# Recognition of a Roadblock/LAMTOR2 domain protein by a minibinder

The target, a Roadblock/LAMTOR2 domain-containing protein from unclassified Nitrososphaerota: MTDDKVTISRVQRHLTCPQVTMVIDKQGSIIECQITESIGKIIDLSELTYIAKLVSLRYDVAQFHAILDGLQMTINIFKHVLTLTTFLNDGKLLIVIVPKNVNLFDLINAGEDVIGIEAFPPNRLAEK

The 88-residue starting binder: NSVSAEEIASSIRQAFLKELKAFAIELAIASERLRRSSRRNRRRLRRARRHLRSLARRGMAVLREMRENGKISEEEYEELMEELEGIL

The predicted pose of the binder on its target:
Amino acid sequence: MTDDKVTISRVQRHLTCPQVTMVIDKQGSIIECQITESIGKIIDLSELTYIAKLVSLRYDVAQFHAILDGLQMTINIFKHVLTLTTFLNDGKLLIVIVPKNVNLFDLINAGEDVIGIEAFPPNRLAEK
Amino acid sequence: NSVSAEEIASSIRQAFLKELKAFAIELAIASERLRRSSRRNRRRLRRARRHLRSLARRGMAVLREMRENGKISEEEYEELMEELEGIL
């Protein structure tokens, strides 16, 4: 299983809802994508490239906003969906699109699992 | 408690325009901040300006594709194109 397929699999451990989950490269090209069949019958991969390219461009611009260096995650709320966008290692991005009724903490936890960040620090000092 | 596939698709398509508008705003902010920056780093400044222009051109390409595929109104297309052209 490729690293990008592992990334998507990690998201799917947290989220069993209908979804679009994709990994995109620095140029906004979709490297890996999983899309629920019912959604894929209505929106195809070519339409998803608009989101992929625009998100890639927006994050590239974000490097010039020096206030919060190292932006890791954004969540957007639309009429019917939530979206998560987060940096992966090596300059790739993860984009997750889920129905708005999904538990927001499940979406956040999926993103944190992928990037290795937790809401609270793990108790690693007790082990070491 | 379910959201239909058609509703999900509608919001995904609405997101194209919102992401494009956010990109244009953020690009304009970045361009203005670059204009105000120190002149001590002229080589870095010139490289950054070229990068912002490249981002503007790539954004314009996406905008043209959205217009061709009916994902944006003519009024919105012209407004956003003018904003991106102003960065060049």
């Amino acid at each position: 299983m490729t690293d990008d397929k592992v990334t998507i699999s990690r998201v799917q451990r947290h989220l069993t809802c209908p979804q679009v989950t994709m990994v995109i490269d620095k140029q906004g090209s979709i490297i890996e994508c999983q899309i629920t069949e019912s959604i894929g019958k209505i929106i195809d991969l070519s339409e998803l490239t608009y989101i992929a390219k625009l998100v890639s461009l927006r994050y590239d611009v974000a490097q010039f906003h020096a206030i919060l260096d190292g932006l890791q995650m954004t969540i957007n709320i639309f009429k019917h969906v939530l979206t998560l966008t987060t940096f992966l290692n090596d300059g790739k991005l993860l984009i997750v699109i889920v129905p708005k009724n999904v538990n927001l903490f499940d979406l956040i936890n999926a993103g944190e699992d992928v990037i290795g960040i937790e809401a609270f620090p793990p108790n690693r000092l007790a082990e070491k | 408690n379910s959201v239909s596939a058609e509703e999900i698709a509608s919001s995904i398509r609405q997101a194209f325009l919102k992401e494009l508008k956010a990109f244009a705003i953020e690009l304009a902010i970045a361009s203005e901040r670059l204009r105000r920056s120190s002149r001590r780093n002229r080589r870095r400044l010139r490289r950054a300006r070229r990068h912002l222009r490249s981002l503007a051109r790539r954004g314009m390409a996406v905008l043209r594709e959205m217009r061709e595929n009916g994902k944006i109104s003519e009024e919105e297309y012209e407004e956003l194109m003018e904003e991106l052209e102003g960065i060049l």

The site is a helical face of the target running from Ser38 to Phe64, bordered by its strand and loop residues Phe78, His80, Val81 and Pro99. The binder's first helix lies along this face, and its second returns past the target's Asp60, Lys53 and Tyr50. Below, residues belong to the binder unless assigned to the target. All structures and binding outcomes are computed predictions rather than measurements.

Step 1. Versus the starting design, a variant with tyrosine in place of Val3 and glutamine in place of Ser11 is predicted to bind far worse. Both larger side chains keep the old contacts around the target's His80, but Glu7 loses that histidine and Ile8 loses the target's Val81. The added bulk may unsettle the start of the first helix.

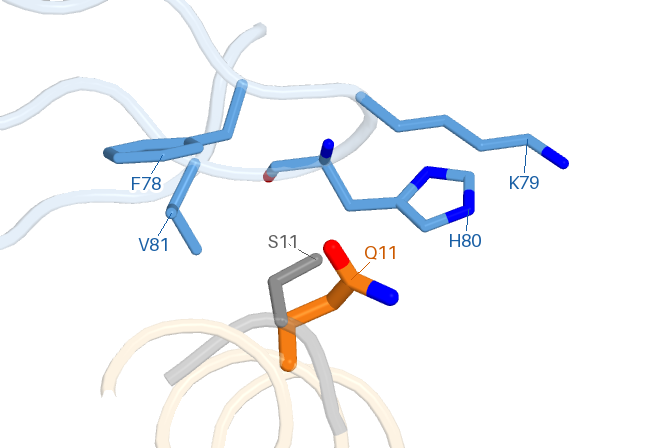
Glutamine in place of Ser11 beside the target's His80 and Val81, with the old side chain gray, the new one orange and target residues blue. Only one of the repeated predictions is pictured each time, with dashes for its possible hydrogen bonds; a bond that most other predictions lack is treated as absent in the text.

Step 2. It would seem that aspartate in place of Glu7, glycine in place of Ala15, arginine in place of Glu26 and lysine in place of Leu55 leave predicted affinity far lower. Lys55 gains a salt bridge to the target's Asp60. However, Asp7 loses the target's His80, Gly15 scarcely reaches its Phe78, and Arg26 forfeits the salt bridge to its Arg58, which a like charge cannot make.

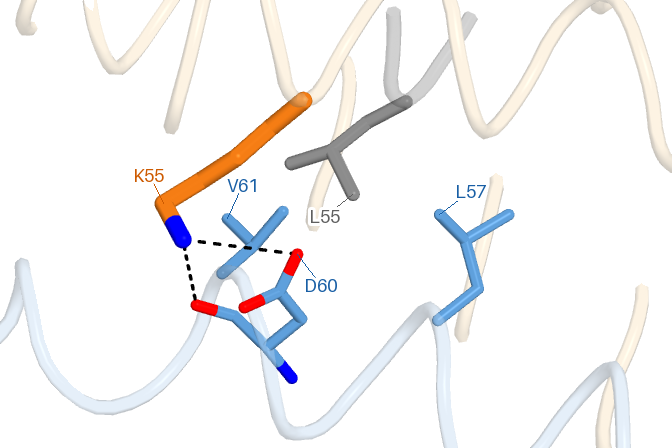
Lysine in place of Leu55, with the target's Leu57, Asp60 and Val61.

Step 3. As a result of leucine in place of Val3, serine in place of Ala5, aspartate in place of Ser11 and serine in place of Arg33, much predicted affinity is lost. Asp11 hydrogen-bonds to the target's backbone from Lys79 to Val81. Yet Leu3 leaves the target's His80 and Pro99, and Ser5 trades its Ser38 and Ile39 for Ile42, suggesting a poorly seated N-terminal end.

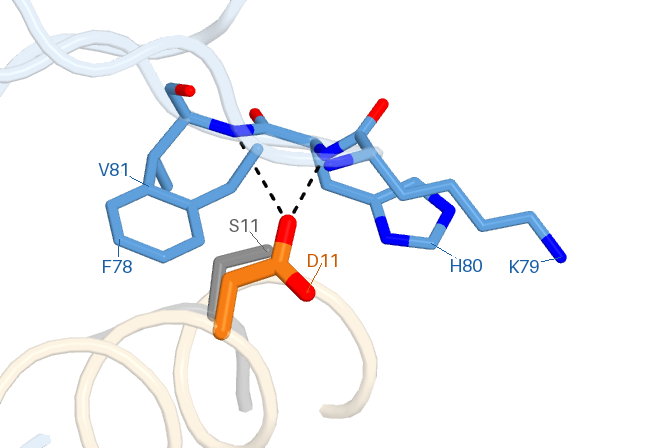
Aspartate in place of Ser11, with the target's Phe78 through Val81.

Step 4. Introducing glutamate in place of Asn1, histidine in place of Ser2, leucine in place of Ile8 and arginine in place of His51 sharply decreases predicted affinity. Leu8 keeps the target's Ile39 and Pro99 but misses its Val81, so branching may matter here. Arg51 rests on the target's Phe64, giving up the hydrogen bond to its Asp60.

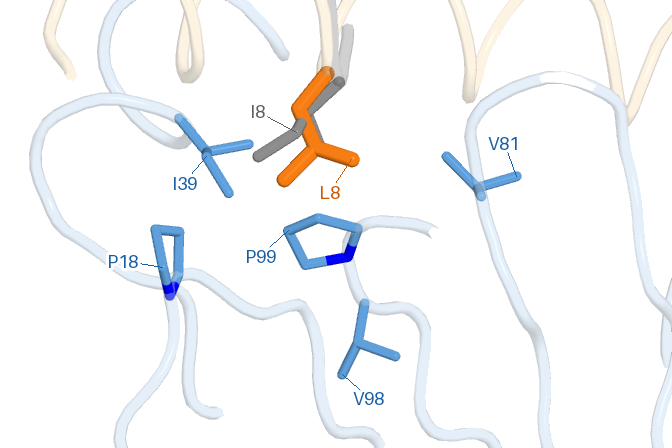
Leucine in place of Ile8, with the target's Ile39, Val81 and Pro99.

Step 5. Given leucine in place of Ala5 and alanine in place of Ser11, the variant is expected to fall short of the best design so far in binding. Leu5, though larger, only grazes the target's Ser38, Ile39 and Ile42. Ala11 has no hydroxyl and loses the hydrogen bond to the backbone of the target's His80.

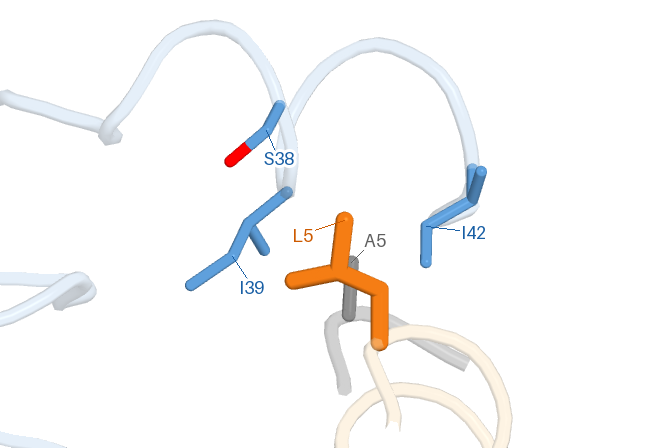
Leucine in place of Ala5, with the target's Ser38, Ile39 and Ile42.

Step 6. Against the target, the variant with glycine in place of Glu7 and arginine in place of Ile12 is predicted to perform far worse. No reliable binding arrangement emerges. Ile12 normally sits against the target's Ile43, Ile51 and Ile97, where a charge would probably be costly, and glycine may also weaken the helix.

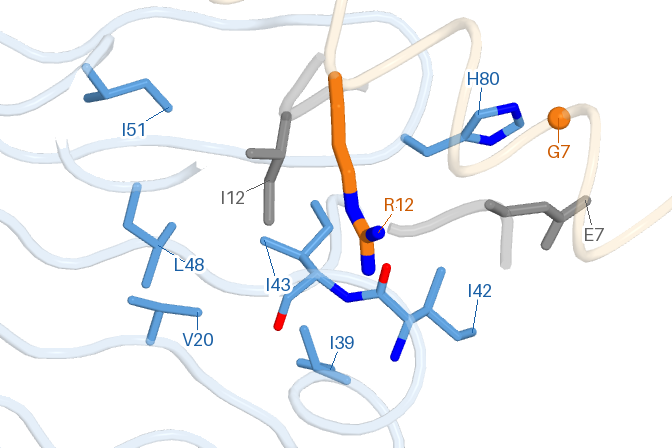
Arginine in place of Ile12 and glycine in place of Glu7, overlaid on the earlier pose near the target's Ile43, Ile51 and His80.

Step 7. Versus the best design so far, a variant with glutamate in place of Ile8 and isoleucine in place of His51 is predicted to bind far worse. Glu8 leaves the target's nonpolar Ile39 and Pro99 and hydrogen-bonds to its His80 backbone, while Ile51 lies against its Asp60, Gln63 and Phe64. The binder shifts, bringing Glu6 near the like-charged Asp44 of the target.

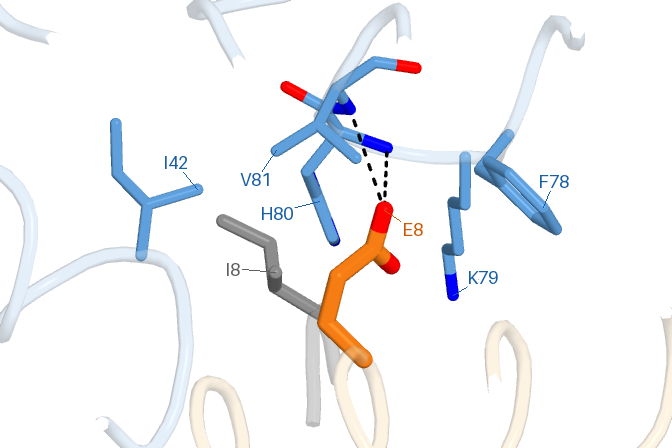
Glutamate in place of Ile8 near the target's His80 and Val81, with the old binder overlaid on the new pose.

Step 8. It would seem that aspartate in place of Glu7 and phenylalanine in place of Leu27 leave predicted affinity much lower. The shorter Asp7 hardly reaches the target's His80, and Ser11 loses its hydrogen bond there. Phe27 gives up the target's Val61, perhaps because the ring fits poorly in the space leucine fills.

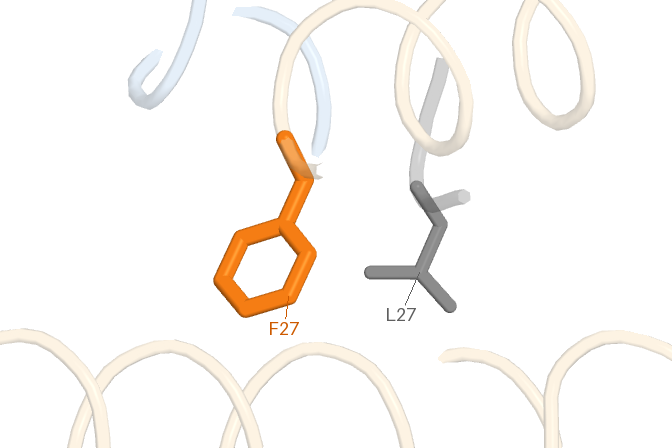
Phenylalanine in place of Leu27, with the old binder overlaid on the new pose and no target residue close enough to draw.

Step 9. As a result of tyrosine in place of Arg33 and threonine in place of His51, predicted affinity falls steeply. Tyr33 loses a marginal contact with the target's His65, and Thr51 exchanges the hydrogen bond to its Asp60 for packing on its Phe64. These small changes do not explain so large a loss.

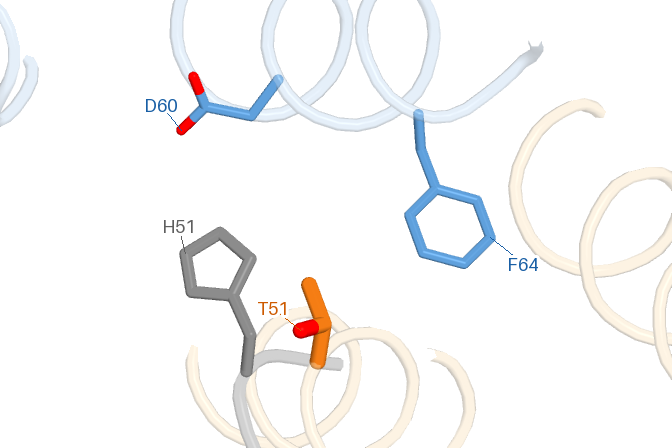
Threonine in place of His51, with the target's Asp60 and Phe64.

Step 10. Introducing glutamine in place of Glu7, leucine in place of Ile12, alanine in place of Gly59 and tryptophan in place of Met66 greatly decreases predicted affinity. The complex is too uncertain for its contacts to be read. A poorer fit at position 12, or crowding where Met66 meets the target's Tyr50, is possible, but no edit can be singled out.

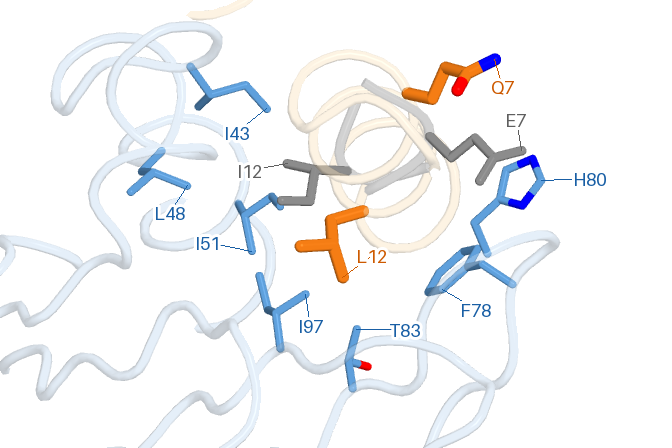
Leucine in place of Ile12 and glutamine in place of Glu7, overlaid on the earlier pose near the target's Ile43, Ile51, His80 and Ile97.

Step 11. Given serine in place of Asn1 and tyrosine in place of His51, the variant is expected to bind about as well as the starting design, which is retained. Position 1 remains peripheral. Tyr51 packs against the target's Phe64 and drops the hydrogen bond to its Asp60, so that bond appears dispensable and probably does not alone explain steps 4, 7 and 9.

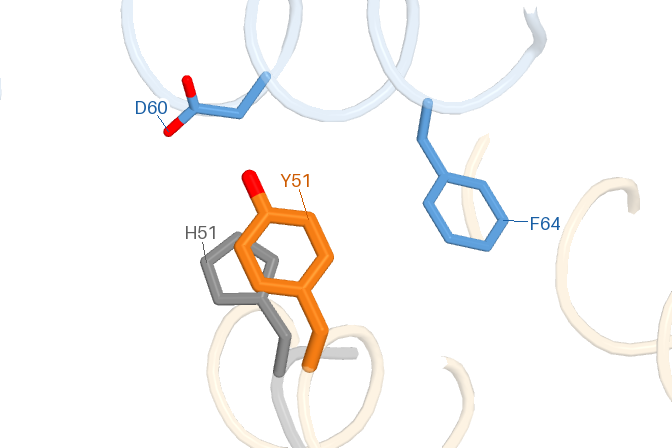
Tyrosine in place of His51, with the target's Asp60 and Phe64.

Step 12. Against the target, the variant with proline in place of Glu6, tyrosine in place of Lys18, asparagine in place of Glu19 and glutamine in place of His51 is predicted to perform better. Tyr18 keeps lysine's contact with the target's Phe78 and adds packing and a hydrogen bond to its Arg58. Asn19 hydrogen-bonds to the same arginine, replacing a salt bridge. Pro6 still meets the target's Ile42, and Gln51 only brushes its Phe64. The new arrangement around the arginine may account for the gain, though no edit is isolated. All four are carried forward.

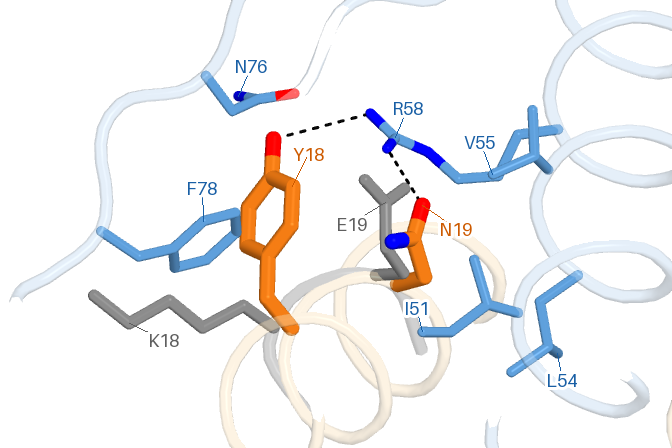
Tyrosine in place of Lys18 and asparagine in place of Glu19, with the target's Leu54, Arg58 and Phe78.

Step 13. Versus the new best design so far, a variant with asparagine in place of Glu7 and phenylalanine in place of Arg13 is predicted to bind far worse. Asn7 leaves the target's His80, and Phe13 meets its Leu54 instead of forming a salt bridge with its Glu47. The binder shifts, suggesting that one or both old contacts hold the helix in register.

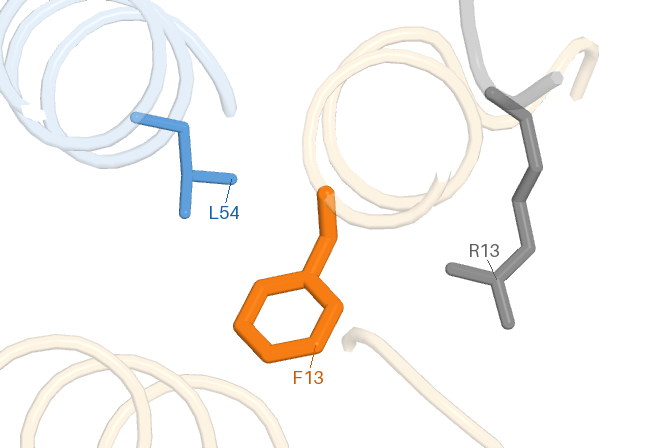
Phenylalanine in place of Arg13 beside the target's Leu54, with the old binder overlaid on the new pose.

Step 14. It would seem that arginine in place of Ala5 and alanine in place of Ser11 leave predicted affinity lower. Arg5 adds a contact with the target's Ser38, but Ala11 again cannot hydrogen-bond to its His80 backbone. That missing bond is a plausible cause here and in step 5, although both steps also enlarge position 5.

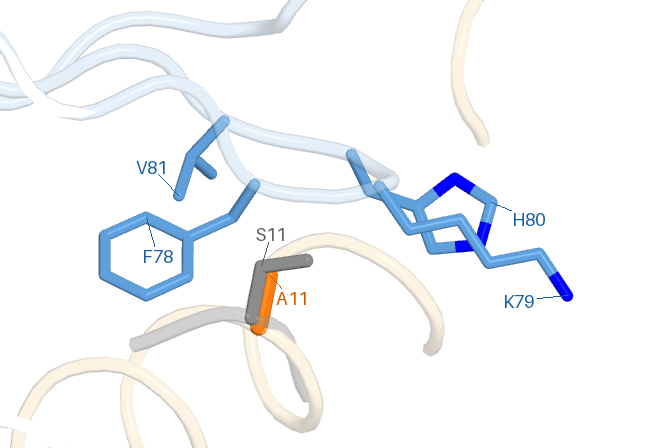
Alanine in place of Ser11, with the target's Phe78 through Val81.

Step 15. As a result of methionine in place of Phe16 and aspartate in place of Asn69, predicted affinity is gained. Met16 keeps the target's Glu47, Tyr50 and Ile51 while releasing its Leu54, and the flexible chain may settle more easily than a ring. Asp69 preserves the hydrogen bond to the target's Tyr50 and now packs against it too. Either could contribute, and both are carried forward.

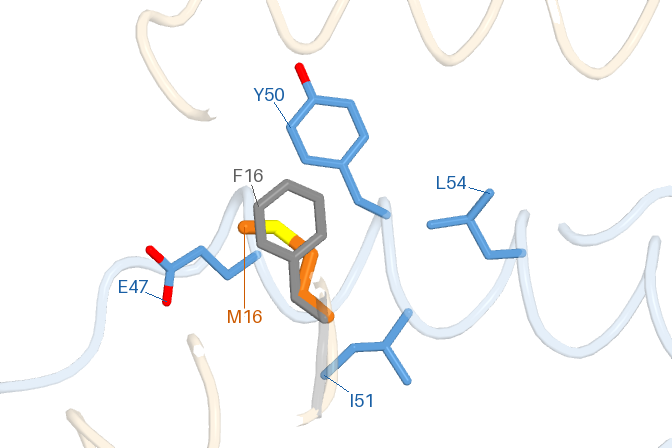
Methionine in place of Phe16, with the target's Glu47, Tyr50, Ile51 and Leu54.

Step 16. Introducing aspartate in place of Ser11 and serine in place of Arg33 leaves predicted affinity about unchanged, and neither is kept. Asp11 again makes extra hydrogen bonds to the target's backbone, while Ser33 loses the bond Arg33 now makes to its His65. The effects may cancel or both be small. This points to Leu3 or Ser5 as the trouble in step 3, although the surrounding design differs.

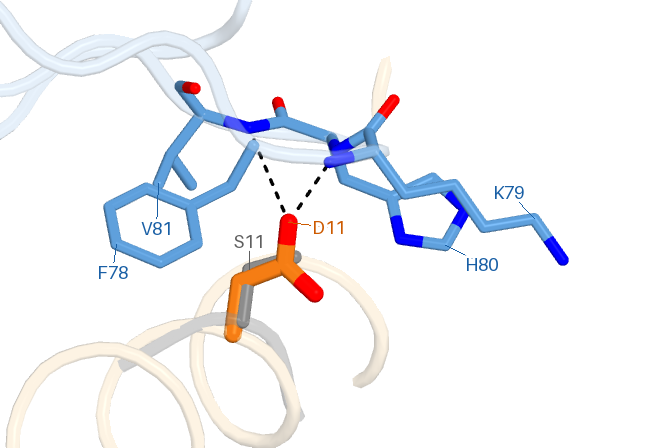
Aspartate in place of Ser11, beside the target's Phe78, Lys79, His80 and Val81.

Step 17. Given valine in place of Leu27 and glutamine in place of Glu65, the variant is expected to bind about as well as the best design so far, which stands. Val27 still reaches the target's Val61. Gln65 keeps its contacts with the target's Tyr50 but loses the salt bridge to its Lys53, apparently at little cost.

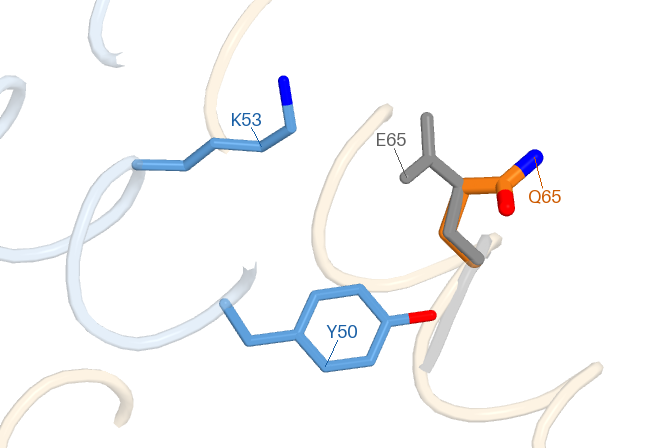
Glutamine in place of Glu65, with the target's Tyr50 and Lys53.

The best design overall comes from step 15 and carries Pro6, Met16, Tyr18, Asn19, Gln51 and Asp69. Its interface is confidently modelled, and it is predicted to bind far better than the starting design.

The final sequence: NSVSAPEIASSIRQAMLYNLKAFAIELAIASERLRRSSRRNRRRLRRARRQLRSLARRGMAVLREMREDGKISEEEYEELMEELEGIL

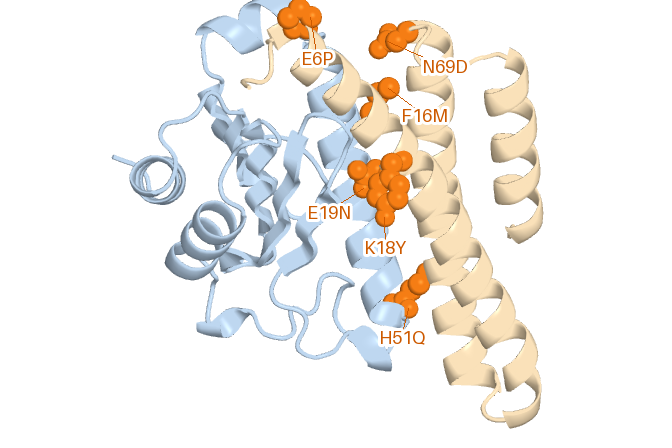
The final complex, with the target pale blue, the binder pale orange and side chains that differ from the start as orange spheres.

The predictions favor a closely fitted nonpolar stripe on the first helix: Val3 and Ile8 by the target's Pro99, Ile12 against its Ile43 and Ile97, methionine at 16 by its Tyr50 and Ile51, and Phe23 and an aliphatic residue at 27 on its Val61. Around this stripe, they favor Glu7 and a hydrogen-bonding serine or aspartate at 11 by the target's His80, and Arg13 opposite its Glu47. Tyr18, Asn19 and Glu26 surround the target's Arg58, and Asp69 meets its Tyr50. Positions 51 and 65 appear to allow some variation.

Most edits come in groups, so the cautions are inferences. The predictions disfavor charge at 8 or 12, larger residues at 3 or 5, alanine at 11, a ring at 27, and loss of the charged partners at 13 and 26. Extra polar contacts do not appear to make up for lost packing.